The target is a GrlR family regulatory protein from Sneathiella, possibly a single domain of it: MNGLYKAQFQTPFGSGSAVFVLRDGHLRGGNGALYYVGNYRLDGETFSATLKTDRHTHDLTTASVFGMDKLNVTLEGVVNGNTITFDGVANEVPDMQVQGMLERLCD

The starting binder is a nanobody: QVQLQESGGGLVAAGGSLRLSCAASGNNFRIFATGWYRQAPGKERELVASILRSGYSFYADSVKGRFTISRDNAKNTVYLAMASLKPEDTAVYYCAAKELGKSLPSLRSAAAYQYWGQGTQVTVSS

Computed backbone of the complex, before any changes:
Amino acid sequence: MNGLYKAQFQTPFGSGSAVFVLRDGHLRGGNGALYYVGNYRLDGETFSATLKTDRHTHDLTTASVFGMDKLNVTLEGVVNGNTITFDGVANEVPDMQVQGMLERLCD
Amino acid sequence: QVQLQESGGGLVAAGGSLRLSCAASGNNFRIFATGWYRQAPGKERELVASILRSGYSFYADSVKGRFTISRDNAKNTVYLAMASLKPEDTAVYYCAAKELGKSLPSLRSAAAYQYWGQGTQVTVSS
């Protein structure tokens, strides 16, 4: 599952996208304002991950879909071919879910 | 489908402890979150605690520091360890499970959960 992925994700307050590199249990990614660093595990068709978010660029036009820049996020998902669909929560806003997908772009 | 069976309820003196269990059977590999809810007479059902398959967990403020949610993936069972019990903890306790990819509402909302157990009574005497 090593590769470059497109992420599309949503919460009740908005949607977002990012690009991620998944490699050897490490997950790193970002978009125009935020970056994401963490770890993932695959167990059969089951995907799990933990990651931290933070802002790298103070662009007032790009907001986190959680409404906060610095977060610890837990994801759970299912692998289906080149796609991983997932649900998640941020520890800091544990009652708000995120849902989304990762789609493999290339190695 | 998923079936949930609660156990471990009963009568206990204030200050005492209980451990509730929620055993899941059926097609449970797609469960994202399992939670405990409680409902006292005349009140709305409220969140007690929830745990994700990964082990991440969170609690209602009223039970934080007294209750611990945990899971045993080998047994497909989620536990609620309840300590320092108070009379206001008296309620029917329900286990609930949320399937991956289903509704997006808050995990604190009962509407987020698709599967429910029958409930187990916990009574804390003064």

The site spans target strands that include Gln10–Thr11, Glu76–Val78, Thr85–Val89 and Gln97–Met101, along with loop residues such as Pro94 and Asp95. Residues are numbered sequentially along each chain, without an antibody scheme. Every structure and binding outcome here comes from a model, and none is measured. Each variant is compared with the parent, the best design up to that point. The starting binder has no reliable placement on the target.

## L52F and G101H

Does the L52F, G101H variant weaken or strengthen the predicted association with the target? It weakens it. Both mutations add a ring, in CDR2 and CDR3 respectively. Neither design docks convincingly, so contacts cannot explain the difference.

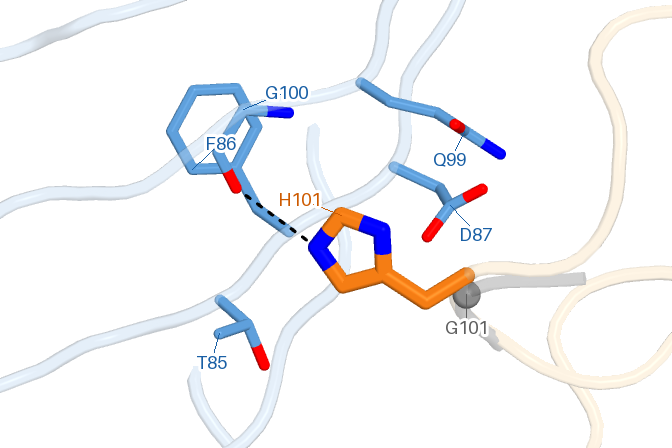
G101H near target Thr85, Asp87 and Gln99, with the old side chain gray, the new one orange and target residues blue. Each close-up shows one of several predicted models, with close polar atoms joined by dashes; a bond that most other predictions lack is treated as absent in the text.

## R53K and Y56V

What are R53K and Y56V likely to do to binding? Likely enhance it, and this variant becomes the parent. A credible pose emerges, with CDR2's Lys53 against target Glu76 and Val56 grazing target Thr74, Val89, Asn91 and Pro94. Lysine suits an acidic neighbor, but so does arginine; perhaps the smaller side chains simply fit more easily.

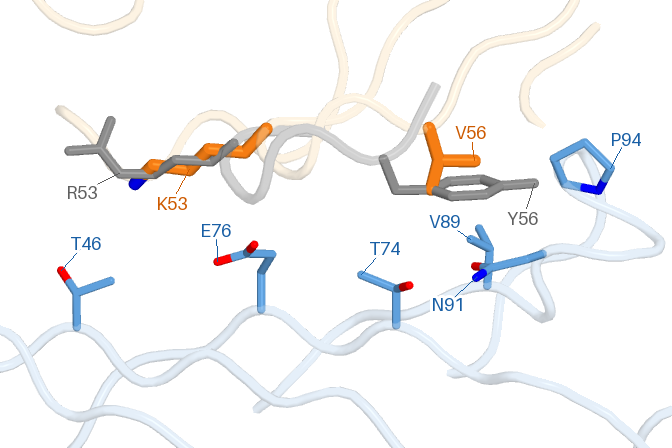
R53K and Y56V beside target Thr74, Glu76, Val89 and Pro94.

## L100E and L104Q

Gain, loss or no change from L100E with L104Q? A large predicted loss, with no dependable pose. In the parent's CDR3, Leu100 rests on target Glu76 and Asp87, where a glutamate would probably be repelled. Leu104 covers target Gln10, Thr11, Pro12, Gln97 and Gln99, a patch that glutamine may be too polar to fill well.

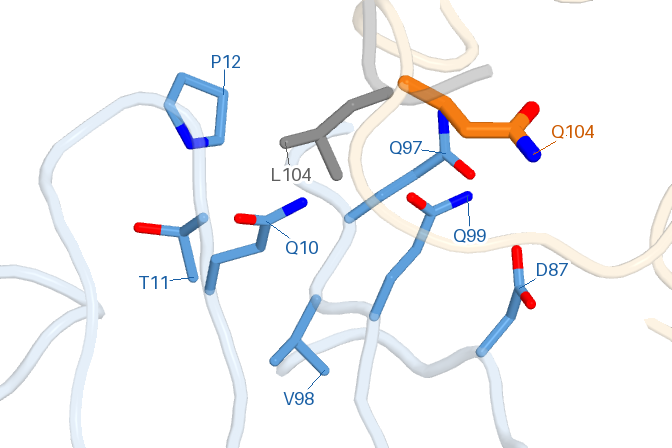
L104Q in an overlay with target Gln10, Pro12, Gln97 and Gln99.

## L104G and S106L

Consider L104G with S106L. Does the pair raise, lower or preserve modelled binding? It roughly preserves it, and the parent stays. Binder residue 106 gives up a hydrogen bond to the target's Asp95 backbone and, as leucine, covers most of Leu104's former patch. Gly104 makes backbone hydrogen bonds to target Gln10 and Gln99. One leucine seems to stand in for the other.

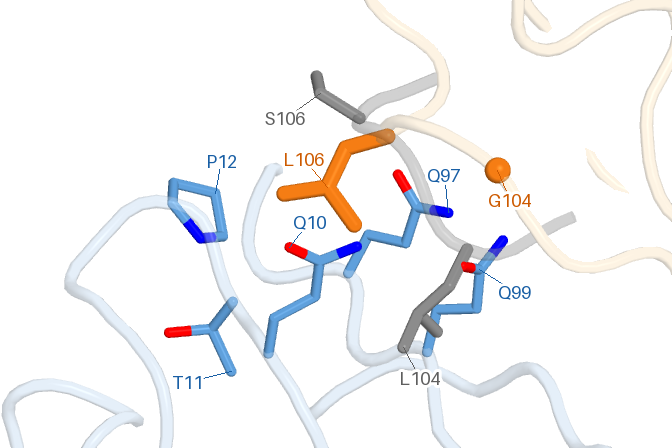
L104G and S106L in an overlay with target Gln10, Pro12, Gln97 and Gln99.

## F58Q and L104V

Does the F58Q, L104V variant weaken or strengthen the computed association? It weakens it greatly, and docking becomes uncertain. Glutamine removes the CDR2 ring lying against target Pro94 and Asp95. Valine stays hydrophobic but may be too short to span Leu104's patch on the target. Either could be responsible.

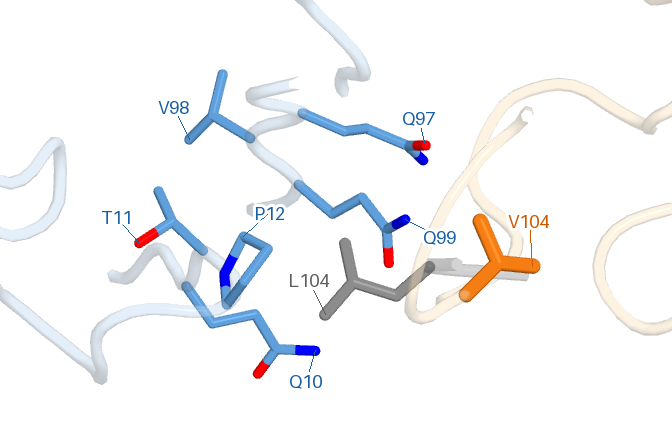
L104V near target Gln10, Pro12, Gln97 and Gln99.

## F29L and P105L

What are F29L and P105L likely to do to binding? Likely enhance it greatly, and both are carried forward. In CDR1, Phe29 has no lasting contact, whereas Leu29 meets target Val78, a natural hydrophobic partner. Leu105 keeps proline's backbone hydrogen bond to target Gln97 and may let CDR3 settle. Binder Leu100 now reaches target Val78 and Leu104 reaches Val98, though hydrogen bonds to target Asp95 are lost.

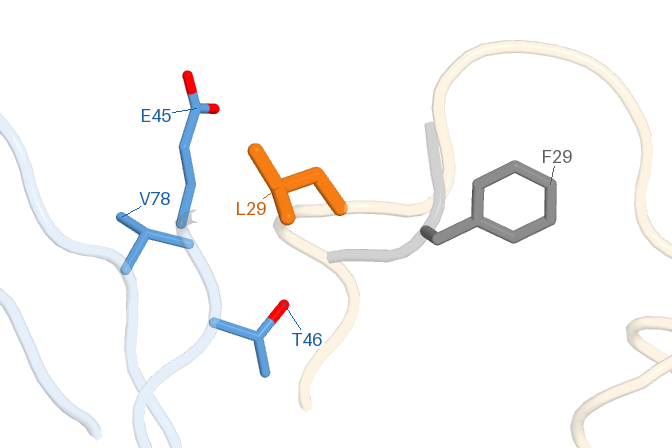
F29L beside target Glu45, Thr46 and Val78.

## L100Y and L104A

Gain, loss or no change from L100Y with L104A? A large predicted loss, leaving no trustworthy placement. The parent's Leu100 nestles among target Gly77, Val78, Phe86 and Asp87, where tyrosine may be too bulky. Alanine at binder position 104 probably leaves much of the patch around target Thr11 and Val98 uncovered.

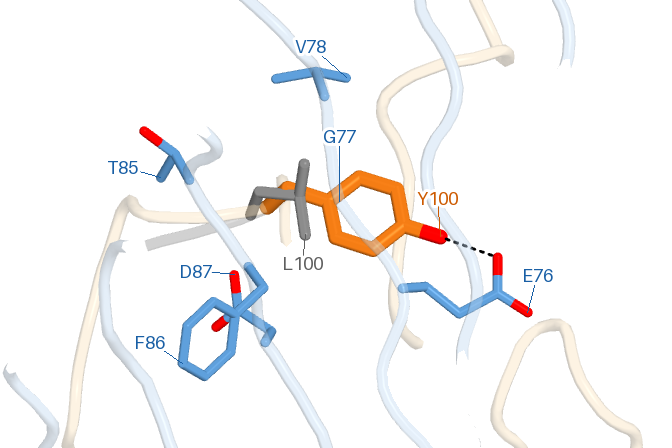
L100Y among target Gly77, Val78, Phe86 and Asp87.

## G101H and S106A

Consider G101H with S106A. Does the pair raise, lower or preserve predicted binding? It raises it, giving a new parent. His101 keeps glycine's backbone hydrogen bond to target Asp87, lies against target Thr85, Gln99 and Gly100, and hydrogen-bonds to the backbones of target Phe86 and Gly100. Ala106 trades a hydrogen bond with target Asp95 for simple contact. The polar ring plausibly drives the gain, although its earlier pairing with L52F, in an undocked parent, shows no benefit.

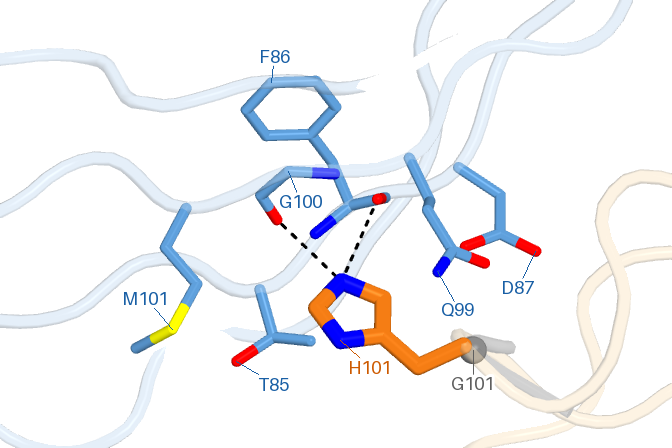
G101H beside target Thr85, Phe86, Asp87, Gln99 and Gly100.

## S54Y and L104E

Does the S54Y, L104E variant weaken or strengthen the modelled association? It weakens it severely, and no clear pose remains. The parent's Ser54 hydrogen-bonds to target Glu76 through both backbone and side chain, an arrangement tyrosine could disturb. Glu104 would put a charge against target Pro12 and Val98, probably a costly place to shed water.

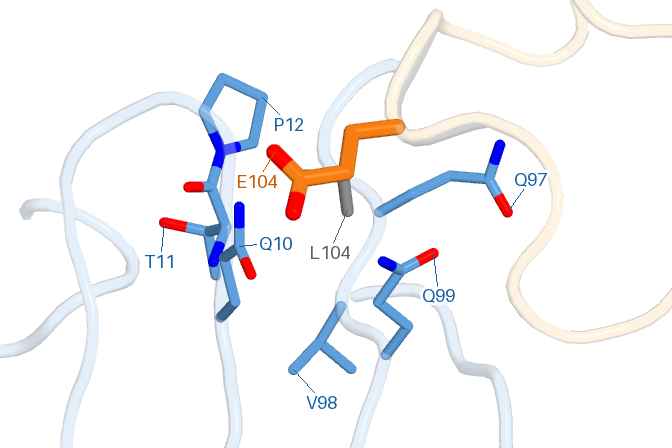
L104E in an overlay with target Gln10, Pro12, Gln97 and Val98.

## L105A and L107V

What are L105A and L107V likely to do to binding? Likely diminish it. Binder residue 105 loses its backbone hydrogen bond to target Gln97, and Val107 only brushes that glutamine where leucine sits firmly. Binder Lys98 also loses its hydrogen bond to it. Trimming both leucines appears to loosen CDR3 around this target residue.

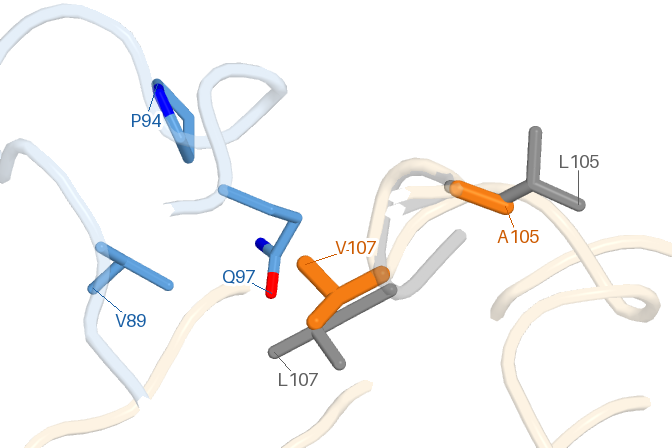
L105A and L107V near target Val89, Pro94 and Gln97.

## L52A and L100S

Gain, loss or no change from L52A with L100S? A predicted loss. Ala52 no longer reaches target Glu76, and Ser100 merely grazes target Asp87, abandoning Gly77, Val78 and Phe86. Binder Leu29 also leaves target Glu45 and Val78. Both replacements seem too small to maintain the fit.

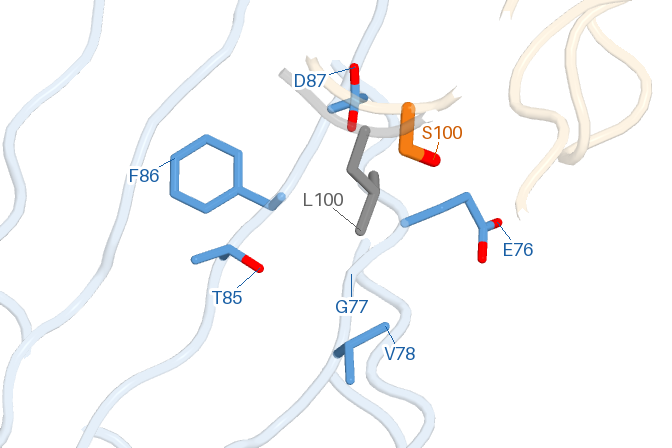
L100S near target Gly77, Val78, Phe86 and Asp87.

## R30Y and F32M

Consider R30Y with F32M. Does the pair raise, lower or preserve computed binding? It lowers it. In CDR1, Tyr30 makes firmer contact with target Val78 than arginine does. Met32, however, keeps target Glu76 and Asp87 while losing Gly88 and Val89. A flat ring probably covers that stretch of strand better than a flexible chain.

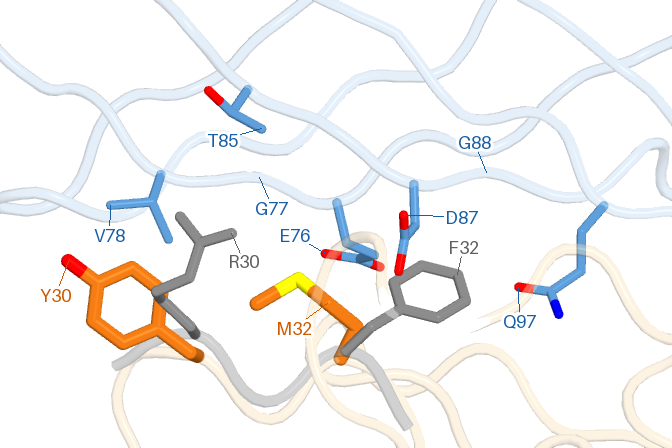
R30Y and F32M near target Glu76, Val78, Asp87 and Gly88.

## K53R and L100I

Does the K53R, L100I variant weaken or strengthen the predicted association? It weakens it greatly, and the binder adopts a different pose. Binder residue 53 leaves target Glu76 to hydrogen-bond with Thr85 and form a salt bridge with Asp87. Ile100 sits on target Gln99 and Gly100, away from leucine's niche. Isoleucine's branching may fit that niche poorly, or arginine may favor the shift.

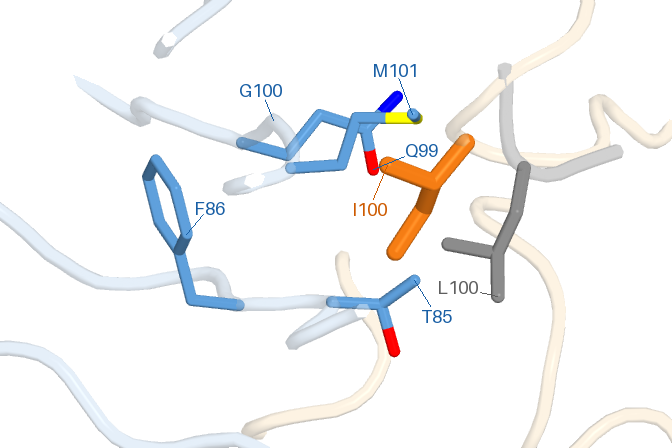
L100I in an overlay with target Thr85, Phe86, Gln99 and Gly100.

## L52A and L107G

What are L52A and L107G likely to do to binding? Likely diminish it sharply, with no convincing docking. They remove the leucines touching target Glu76 and Gln97, respectively. Since the earlier L52A variant retains a pose, suspicion falls partly on Gly107, which may make CDR3 too flexible.

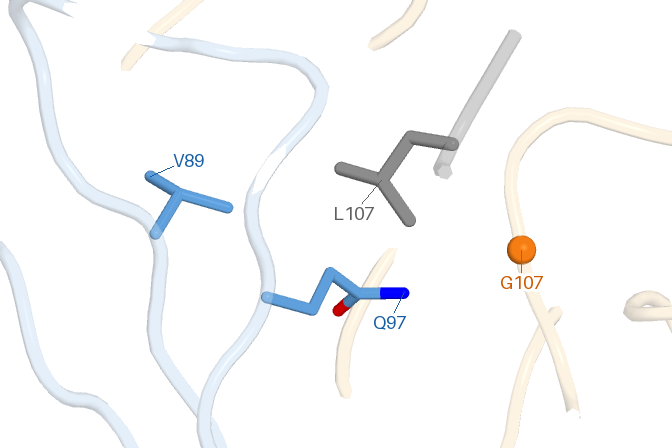
L107G in an overlay with target Val89 and Gln97.

## H101T and S103L

Gain, loss or no change from H101T with S103L? A large predicted loss, and the placement becomes unreliable. Threonine probably cannot reproduce His101's reach to the backbones of target Phe86 and Gly100. Binder Ser103 only skims target Gln97 and Gln99, but leucine there could crowd the loop.

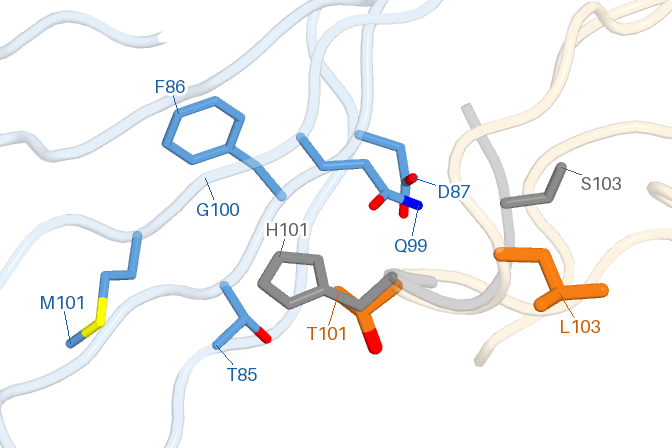
H101T and S103L near target Phe86, Asp87, Gln99 and Gly100.

## E99G and L100V

Consider E99G with L100V. Does the pair raise, lower or preserve modelled binding? It lowers it greatly. Glycine removes binder Glu99's faint contact with target Asp87 and may loosen CDR3. Val100 just skims that aspartate and loses target Gly77, Val78 and Phe86, while binder Leu29 leaves target Val78. Hydrophobicity without leucine's length seems insufficient here.

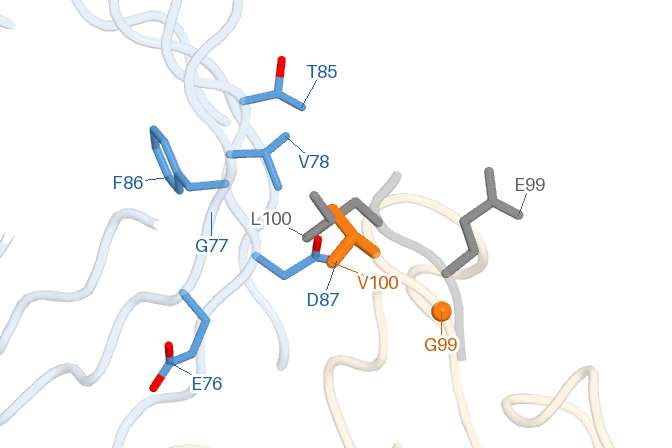
E99G and L100V near target Gly77, Val78, Phe86 and Asp87.

## H101G and R108S

Does the H101G, R108S variant weaken or strengthen the computed association? It weakens it. Gly101 retains only the backbone hydrogen bond to target Asp87, giving up all of the ring's contacts. In CDR3, Ser108 replaces arginine's salt bridge to target Asp95 with a hydrogen bond. Both losses plausibly contribute.

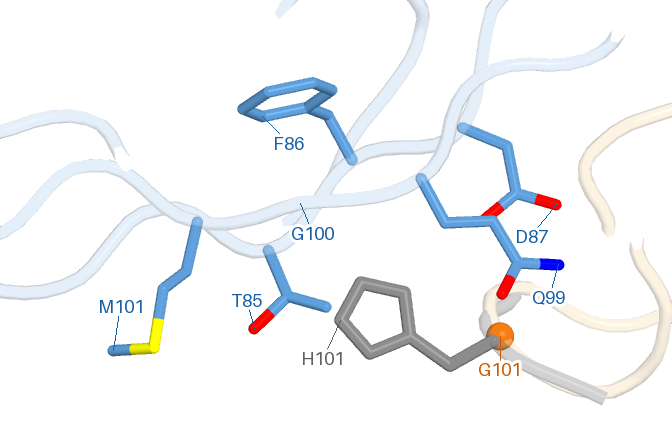
H101G beside target Thr85, Phe86, Asp87 and Gly100.

## L104P and L105I

What are L104P and L105I likely to do to binding? Likely diminish it greatly, with no settled pose. Proline removes Leu104's broad contact from target Gln10 to Gln99 and constrains the backbone. Together with a branched isoleucine next door, it may also disturb binder residue 105's hydrogen bond to target Gln97.

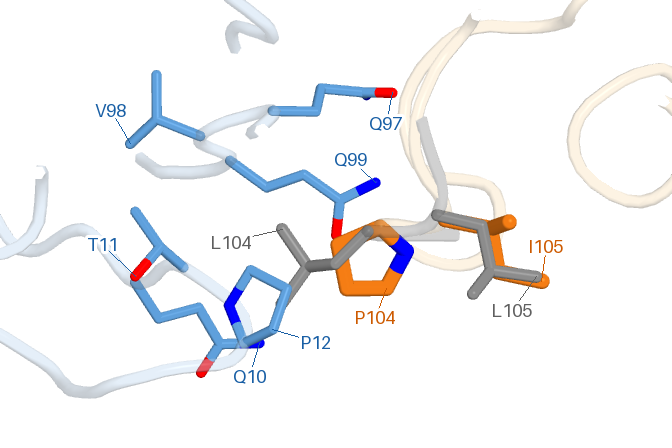
L104P and L105I near target Gln10, Pro12, Gln97 and Gln99.

## S54Y and L105H

Gain, loss or no change from S54Y with L105H? A predicted loss. Tyr54 keeps the backbone hydrogen bond to target Glu76 and loses the side-chain one, while touching target Ser48 and hydrogen-bonding to Thr46. His105 still bonds to target Gln97 through its backbone. The contacts do not clearly explain the decline, but the surviving pose suggests L104E is the more disruptive mutation in the earlier S54Y variant.

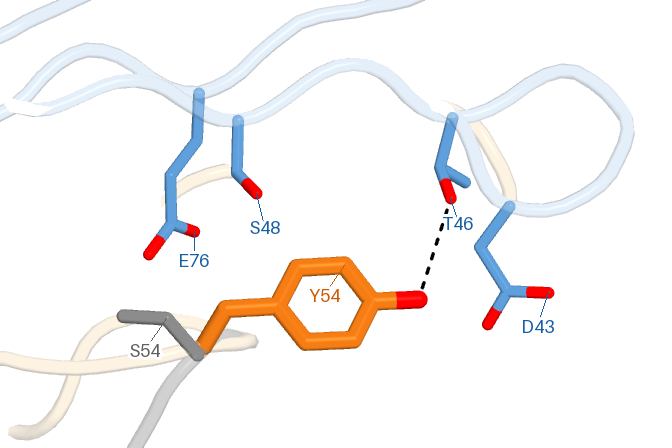
S54Y beside target Thr46, Ser48 and Glu76.

## What the target wants

Which design comes out best? The G101H, S106A variant, which also carries F29L, R53K, Y56V and P105L. It has a confidently modelled interface and is predicted to bind far better than the start.

Its sequence is: QVQLQESGGGLVAAGGSLRLSCAASGNNLRIFATGWYRQAPGKERELVASILKSGVSFYADSVKGRFTISRDNAKNTVYLAMASLKPEDTAVYYCAAKELHKSLLALRSAAAYQYWGQGTQVTVSS

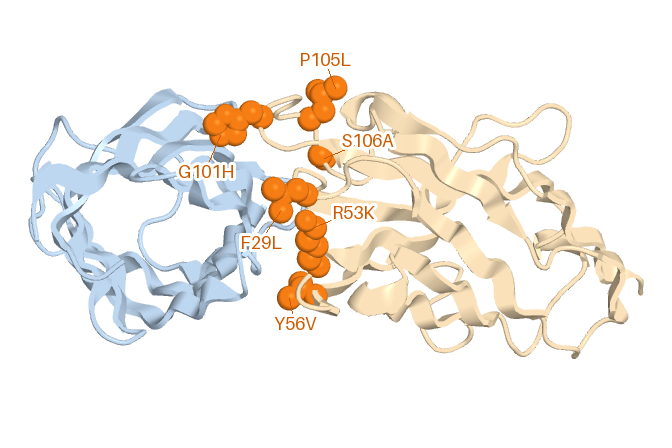
The whole final complex, with the target pale blue, the binder pale orange and side chains that differ from the start as orange spheres.

What do the predictions favor? With all mutations paired, individual preferences remain inferences, but CDR3 appears to carry most of the interface. The models favor leucine at binder position 100, against target Gly77, Val78, Phe86 and Asp87, and a leucine covering the target's Gln10–Pro12 and Gln97–Gln99 patch, supplied by position 104 or, in an earlier parent, about equally by 106. They favor histidine at binder position 101 to reach the target backbone, and leucines at 105 and 107 around target Gln97. The binder's Lys98 and Arg108 supply positive charges for target Asp87 and Asp95.

In the other loops, the favored arrangement puts binder Leu29 on target Val78, the rings of Phe32 and Phe58 by target Val89, and Leu52, Lys53 and Ser54 around target Glu76.

What do the predictions advise against? Mainly shortening the contacting leucines without a substitute, putting acidic or polar side chains in their place, or changing the shape of binder residue 100, where even the variant carrying isoleucine fares poorly.